Q: A phenylalanine sits in a loop of the target, an ester cyclase from Actinomycetes, and a nanobody is modelled against it. These are the starting sequences, each numbered sequentially rather than by an antibody scheme.

Target: MTDLRELQRAVQQAWSGQRWDAWRATCADGYTFDPGIGVPLDLEQTMLWNIATFTAFPDFSEVVRHVYIDGNTVITEVLGQGGSAGEFRLFGSTLIPATGRRFELSYVKVLVFDERGLVIEDRQYQDWGSVRAQLGAV

Nanobody: EVQLVESGGGLVQAGGSLRLSCVASGIDSDGNVAAWYRQPPGNERDWVATILGDLALYADSVKGRFTVSRDNAKNTLYLQMNSLEPEDTATYYCWDVLLNIWGQGTLVTVSS

Folding the sequences together gives this model.
């Protein structure tokens, strides 16, 4: 049985290190990501999300605080932080303007692994209102 | 204060078309993630469509018949509904995803 804690750690380390080839290798065919908007993005749309995140917040970092496992699902409570150094732009729109301010947020990530140990479903739950308020973006 | 106001609902015969509008006030809707949901009588609220920048996503039940769009100059989200069916009868709501604000809804009734 593959150790899901080690798999989650590998996914997070690749993402946090912006090692995109390694990160893509953790994703299954049919990978989807819901960033808390209620609809899934495919892998290539998620890559645009990843790039947009680090463009807007070049020093973004996250620390896993708690890990819970149920079957092939790993749930993490995460503390993230970053400073706004650019616009968070995605699909031709600015979702969060550049403000020069910092934010800190606790949020939840859910990773569902397939039987090969690859991520097939990725969901994130966060308070977008809090992020915008901390950054001074109404 | 931030408000979303839907309009354009009404009674239409099956096969007809309607265009719903959602006007945002008190916010700049450029760069917001926006969605349409609908609540059929006596049922749960169902996702219809979401717009995120230039990306539009649709529920399978409306794909090819409905089109979501945004006019940033007017702070307005649109839902163009074509080839309407009686099953499309519902109160339609717009939702600003990032601010978690809902409009009051506009009723669409599709008669056979």
């Amino acid at each position: 049985m593959t150790d899901l804690r080690e798999l989650q750690r590998a996914v997070q380390q690749a993402w946090s290190g912006q090692r995109w080839d390694a990160w893509r290798a953790t994703c299954a065919d049919g990978y989807t990501f819901d960033p808390g908007i209620g609809v899934p993005l495919d892998l290539e749309q998620t890559m645009l999300w990843n790039i947009a995140t680090f463009t807007a917040f070049p020093d973004f970092s996250e620390v896993v605080r708690h890990v819970y496992i149920d079957g092939n699902t790993v749930i993490t409570e995460v503390l993230g932080q970053g400073g706004s150094a650019g616009e968070f732009r995605l699909f031709g729109s600015t979702l969060i303007p550049a403000t020069g301010r910092r934010f800190e947020l606790s949020y939840v990530k859910v990773l569902v692994f397939d039987e090969r140990g690859l991520v097939i479903e990725d969901r994130q739950y966060q308070d977008w209102g809090s992020v915008r308020a901390q950054l001074g973006a109404v | 204060e931030v408000q979303l106001v839907e309009s354009g609902g009404g009674l239409v015969q099956a096969g007809g078309s309607l265009r719903l509008s959602c006007v945002a006030s008190g916010i700049d809707s450029d760069g917001n993630v926006a969605a349409w949901y609908r609540q059929p009588p006596g049922n749960e609220r169902d996702w219809v469509a979401t717009i995120l920048g230039d990306l539009a996503l649709y529920a399978d039940s409306v794909k090819g018949r409905f089109t979501v769009s945004r006019d940033n100059a007017k702070n307005t989200l649109y839902l163009q509904m074509n080839s309407l069916e009686p099953e499309d009868t519902a109160t339609y709501y717009c939702w600003d995803v990032l601010l978690n604000i809902w409009g009051q809804g506009t009723l669409v009734t599709v008669s056979s």

How do they meet?

A: That phenylalanine, the target's Phe91, lies against the binder's CDR2. CDR1 reaches target Ile37 and Leu95, while CDR3 meets target Ile37, Trp128 and Arg132. All structures and outcomes here are predictions, and real binding may differ. Each candidate is compared with the reference, the best design so far.

Q: Take p.Ser29Phe + p.Leu57Lys. Binder Ser29, in CDR1, has no steady contact, and Leu57, in CDR2, rests on target Val39. What happens?

A: The candidate ranks higher and becomes the reference. Lys57 still lies on Val39 and adds hydrogen bonds to target Gln45 and the Pro40 backbone, while Phe29 finds no steady partner. Lysine's greasy stem and polar tip probably suit this mixed patch, though the mutations are not separated.

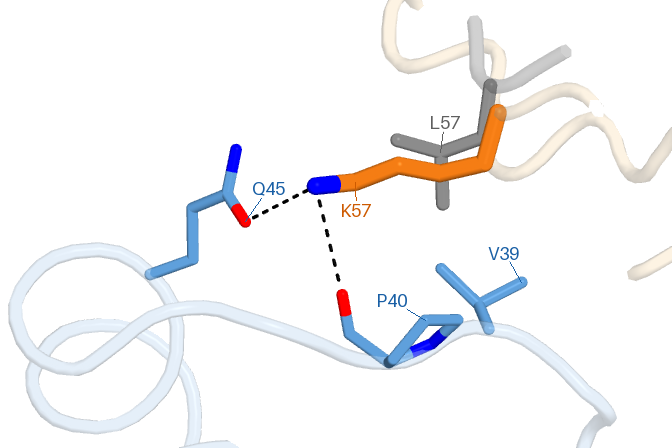
Binder p.Leu57Lys near target Val39, Pro40 and Gln45, with the old side chain gray, the new one orange and target residues blue. Each close-up shows one of several predicted models, with close polar atoms joined by dashes; the description keeps to bonds found in a majority of the models.

Q: What about p.Asp30Glu + p.Gly31Met + p.Val33Leu in CDR1? Asp30 grazes target Ser93, Gly31 brushes Ser93 through Leu95 and Arg132, and Val33 lightly touches Ile37 and Leu95.

A: It ranks about level, so the reference stays. Leu33 sits more firmly on Ile37 and Leu95, and binder Asn32 gains a hydrogen bond to the target's Thr94 backbone. Glu30 and Met31 make no steady contact, and binder Leu55 leaves target Gln45, so gains and losses may cancel.

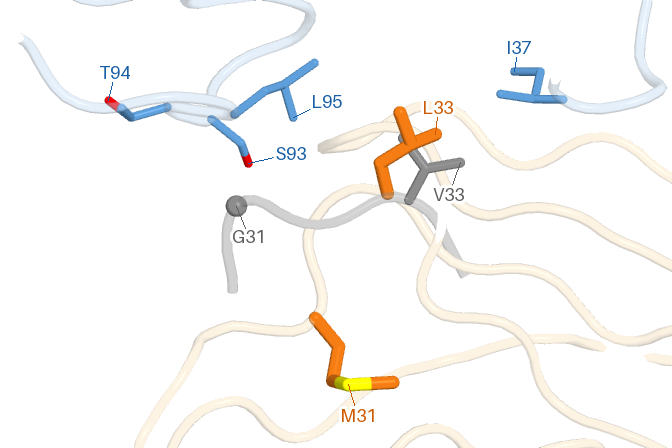
Binder p.Val33Leu and p.Gly31Met with target Ile37, Ser93, Thr94 and Leu95.

Q: And p.Asp30Leu + p.Leu55Ser + p.Leu98Met? Asp30 skims target Ser93, Leu55 in CDR2 leans on Gln45 and Phe91, and Leu98 in CDR3 rests on Trp128 and Arg132.

A: This ranks far lower and is dropped. No reliable pose emerges, so there are no new contacts to read. Altering leucines that lie on separate aromatic residues may remove too much support, but no single mutation can be blamed.

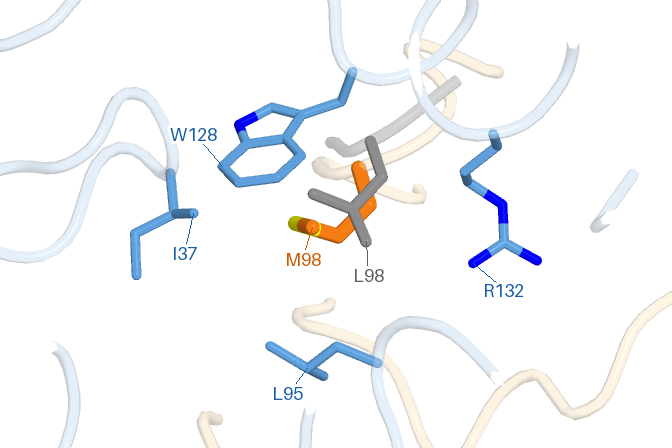
Binder p.Leu98Met with target Ile37, Leu95, Trp128 and Arg132.

Q: How does p.Asp28Thr + p.Leu52Phe fare? Asp28, in CDR1, has no regular partner, while Leu52, in CDR2, touches target Phe91 and Leu95.

A: The ranking is essentially unchanged, and so is the reference. Thr28 stays free, while Phe52 keeps the old contacts and also reaches target Ile37 and Leu90. The pocket seems to accept a ring, but the broader contact brings no evident benefit.

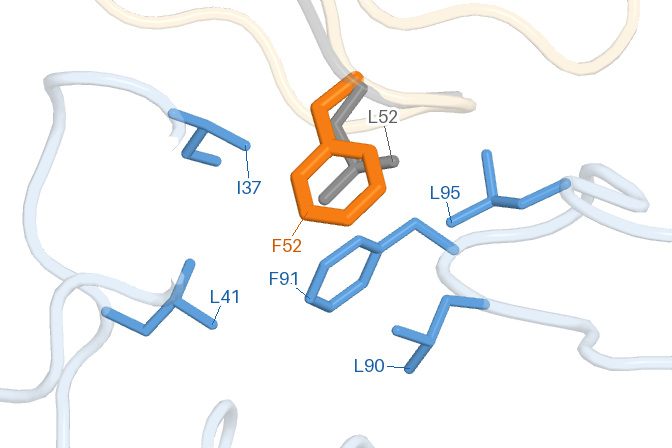
Binder p.Leu52Phe among target Ile37, Leu41, Leu90, Phe91 and Leu95.

Q: Consider p.Asp54Glu + p.Leu99Gln. Asp54, in CDR2, forms a backbone-to-backbone hydrogen bond with target Phe91, and Leu99, in CDR3, just brushes Arg132.

A: It ranks about the same and is not kept. Glu54 retains the bond and adds contact with target Gly92, while Gln99 only brushes Arg132. A bond between backbones needs no particular side chain, which may explain the tolerance.

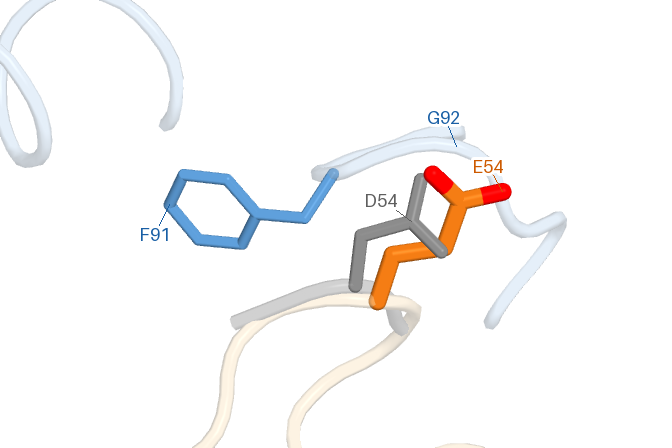
Binder p.Asp54Glu beside target Phe91 and Gly92.

Q: What comes of p.Val33Gly + p.Leu99Tyr? Val33 makes light contact with target Ile37 and Leu95, as Leu99 does with Arg132.

A: The candidate ranks lower, and the reference holds. Neither new residue touches the target steadily, although binder Leu52 and Trp95 now meet target Ile37. Glycine may leave a hydrophobic gap that these neighbours fill poorly, though the tyrosine could also contribute.

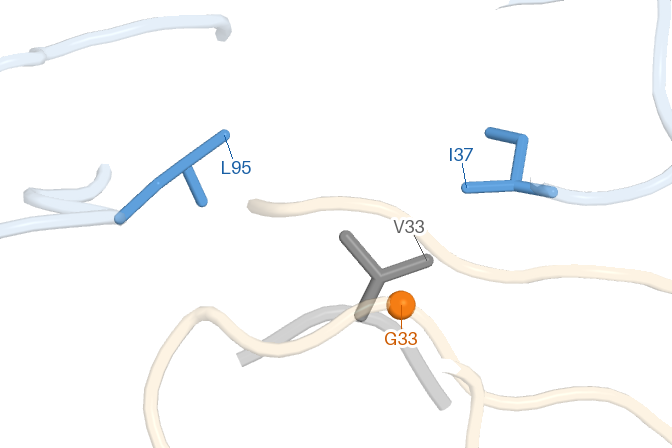
Binder p.Val33Gly facing target Ile37 and Leu95.

Q: And p.Asn32Ile + p.Leu55Ser? Asn32, in CDR1, grazes target Leu95 and Arg132, and Leu55 lies against Gln45 and Phe91.

A: It ranks far lower, without a dependable pose, and is set aside. Both candidates carrying Ser55 behave this way, suggesting that a small polar residue covers Phe91 poorly. Each carries other mutations, however, so this remains an inference.

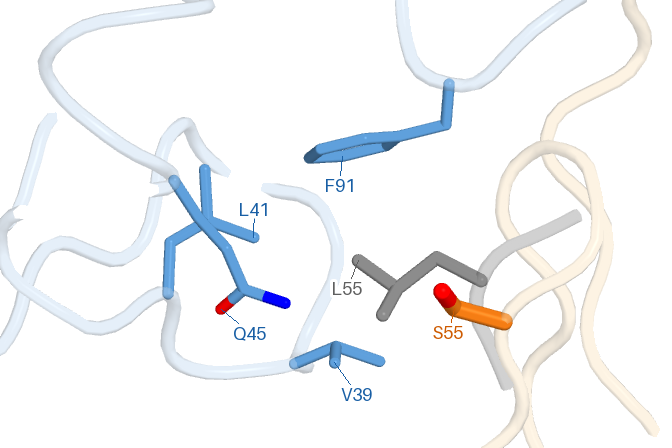
Binder p.Leu55Ser near target Val39, Leu41, Gln45 and Phe91.

Q: What of p.Asp28Thr + p.Gly31Leu + p.Leu52Ile? Asp28 lacks a steady contact, Gly31 skims target Ser93 through Leu95 and Arg132, and Leu52 meets Phe91 and Leu95.

A: This one ranks higher, and all three mutations enter the reference. Ile52 keeps Phe91 and trades Leu95 for target Ile37. Thr28 and Leu31 have no steady partners, but binder Asn32 hydrogen-bonds to the target's Thr94 backbone. That bond also appears with Met31, so replacing the flexible glycine may settle CDR1, though the credit cannot be divided.

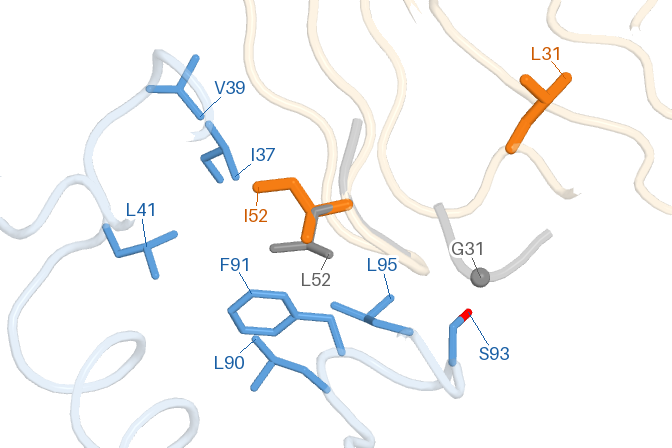
Binder p.Leu52Ile and p.Gly31Leu with target Ile37, Val39, Leu41, Leu90, Phe91, Ser93 and Leu95.

Q: Now p.Thr28Pro + p.Thr50Asp + p.Leu98Ile. Thr28 is free, and Thr50, in CDR2, touches target Val39. Leu98 rests on Trp128 and Arg132 and shares a backbone hydrogen bond with Gly129.

A: It ranks far lower and is discarded, with no trustworthy pose. A charge against greasy Val39 could be costly, as could a proline constraining CDR1 or a reshaped side chain against Trp128.

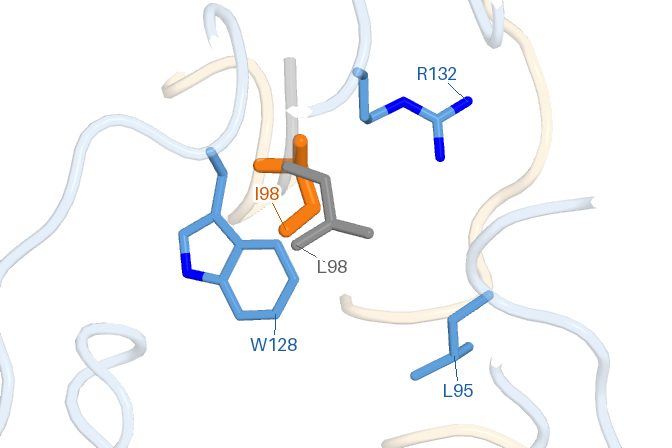
Binder p.Leu98Ile with target Leu95, Trp128 and Arg132.

Q: How about p.Thr50Val + p.Asp54Ser? Thr50 sits on target Val39, and Asp54 bonds to Phe91 through the backbone.

A: The pair ranks far lower, leaving the reference in place. Val50 still touches Val39, and Ser54 keeps the backbone bond and adds another to Phe91's backbone. Binder Arg70, in the framework, loses its hydrogen bond to target Ser93. An acid at position 54 might help position that arginine, but the contacts hardly explain so large a drop.

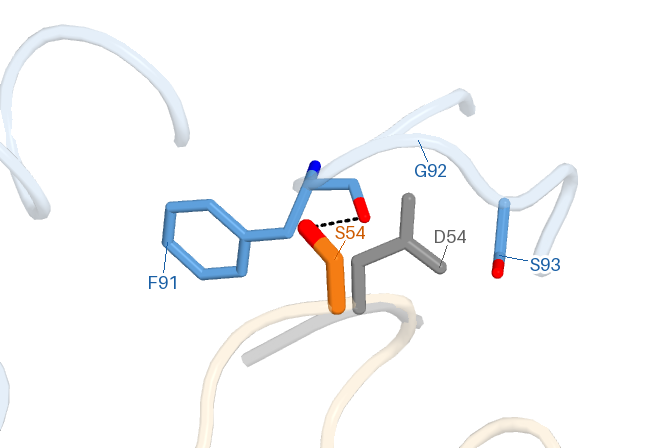
Binder p.Asp54Ser beside target Phe91, Gly92 and Ser93.

Q: What does p.Val33Leu + p.Asp54Glu do? Val33 now sits against target Ile37 and Leu95, and Asp54 has its backbone bond to Phe91.

A: It ranks higher and takes over as the reference. Both positions keep those contacts. Binder Leu98 gains target Leu95 and binder Leu99 settles on target Arg132, while binder Ile52 leaves Ile37. The larger Leu33 may seat the neighbouring loops better. Each mutation appeared earlier in a level candidate, so their value seems to depend on context.

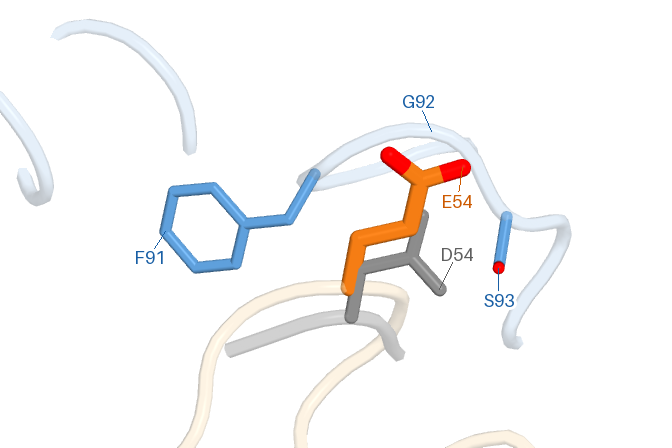
Binder p.Asp54Glu with target Phe91, Gly92 and Ser93.

Q: Take p.Thr28Gly + p.Leu98Ile. Thr28 now hydrogen-bonds to the backbone of target Val138, and Leu98 touches Leu95, Ile96, Trp128 and Arg132.

A: The candidate ranks far lower and is not retained. Gly28 only grazes Val138. Ile98 keeps Trp128 and Arg132 and forms a backbone bond with target Gly129, but loses Leu95 and Ile96, and binder Leu99 slips off Arg132. Isoleucine branches closer to the backbone and may fit this hollow less well, though the lost Thr28 bond could matter too.

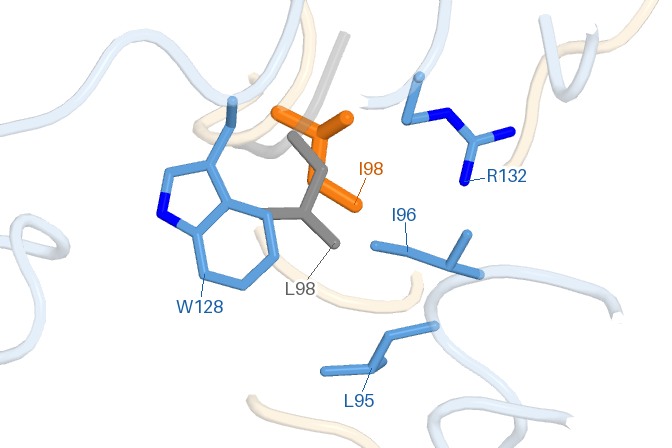
Binder p.Leu98Ile among target Leu95, Ile96, Trp128 and Arg132.

Q: And p.Thr28Asn + p.Leu55Ile + p.Lys57Arg? Thr28 bonds to target Val138, Leu55 covers Phe91, and Lys57 lies on Val39 while bonding to Pro40 and Gln45.

A: These conservative mutations rank far lower together, so the reference stands. Ile55 still touches Phe91, but Asn28 has no steady contact and Arg57 keeps only the Gln45 bond. Arginine's broad tip may fit poorly where lysine fits, although the mutations cannot be weighed separately.

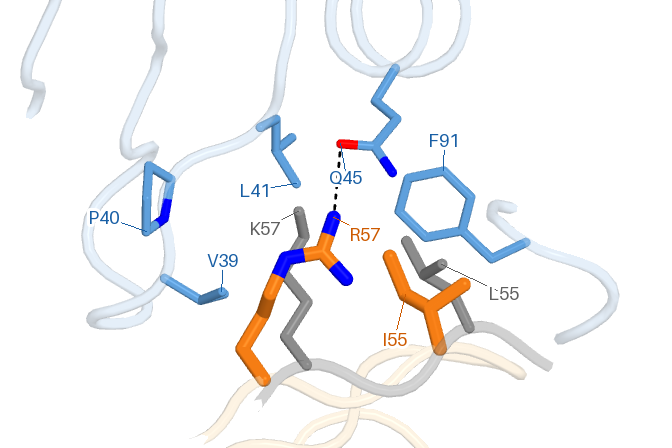
Binder p.Lys57Arg and p.Leu55Ile with target Val39, Pro40, Leu41, Gln45 and Phe91.

Q: What about p.Phe29Ile + p.Glu54Tyr? Phe29 brushes target Arg132, and Glu54 holds the backbone bond to Phe91.

A: It ranks lower and is passed over. Ile29 has no steady contact, while Tyr54 keeps the bond and lies against Phe91 and Gly92. Binder Arg70 again loses target Ser93, as with Ser54, which supports an indirect role for the acid without proving it.

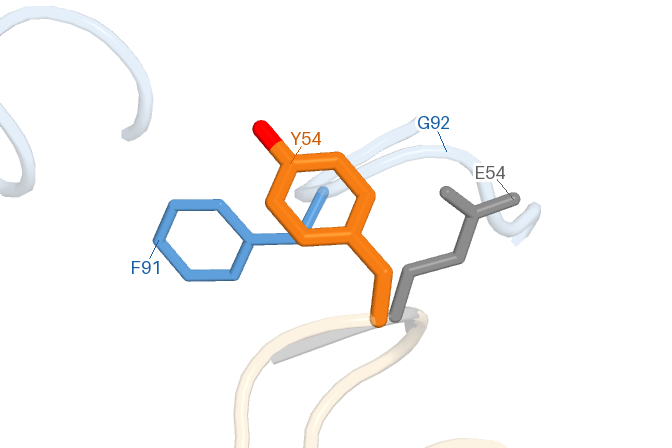
Binder p.Glu54Tyr beside target Phe91 and Gly92.

Q: And p.Lys57Ile + p.Leu98Arg? Lys57 engages target Val39, Pro40 and Gln45, and Leu98 nestles among Leu95, Ile96, Trp128 and Arg132.

A: This ranks far lower, gives no credible pose and is left behind. Isoleucine cannot make lysine's side-chain hydrogen bonds, and arginine brings positive charge into a largely hydrophobic patch beside Arg132. Either could be responsible.

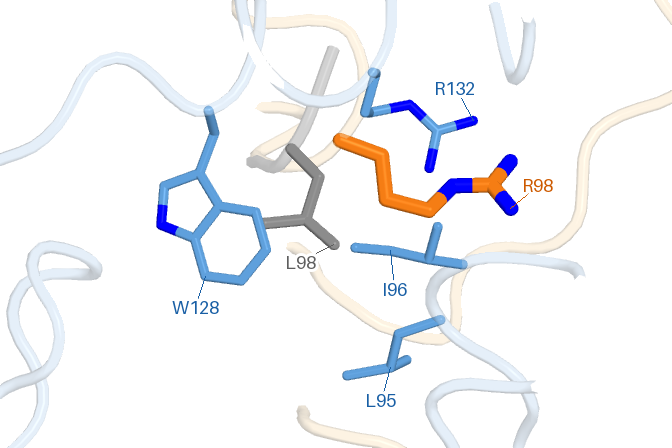
Binder p.Leu98Arg with target Leu95, Ile96, Trp128 and Arg132.

Q: Which design is best overall?

A: The one carrying p.Asp28Thr + p.Ser29Phe + p.Gly31Leu + p.Val33Leu + p.Leu52Ile + p.Asp54Glu + p.Leu57Lys. It ranks far higher than the start, and its predicted interface is moderately confident.

Final sequence: EVQLVESGGGLVQAGGSLRLSCVASGITFDLNLAAWYRQPPGNERDWVATIIGELAKYADSVKGRFTVSRDNAKNTLYLQMNSLEPEDTATYYCWDVLLNIWGQGTLVTVSS

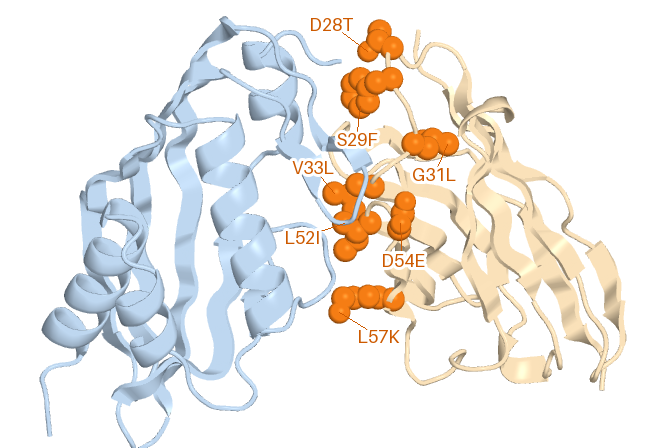
The final complex, with the target pale blue, the binder pale orange and side chains that differ from the start as orange spheres.

Q: What does this target want from a binder?

A: The predictions favor hydrophobic cover edged with hydrogen bonds. Binder Leu33 and Val97 cover target Ile37, Ile52 and Leu55 cover Phe91, and Trp47 and Thr50 meet Val39. Binder Leu98 fits among target Leu95, Ile96, Trp128 and Arg132, with Leu99 alongside.

At the edges, they favor binder Lys57 reaching target Pro40 and Gln45, Thr28 bonding to Val138, Asn32 to Thr94 and Arg70 to Ser93. Binder position 54 bonds to Phe91 through its backbone and seems best acidic.

With the caution that mutations always come in groups, the predictions argue against replacing binder Leu98, Lys57 or Thr50, shrinking positions 33 or 55, and losing the acid at 54. Even similar side chains may not be interchangeable, and extra contacts alone do not ensure a higher rank.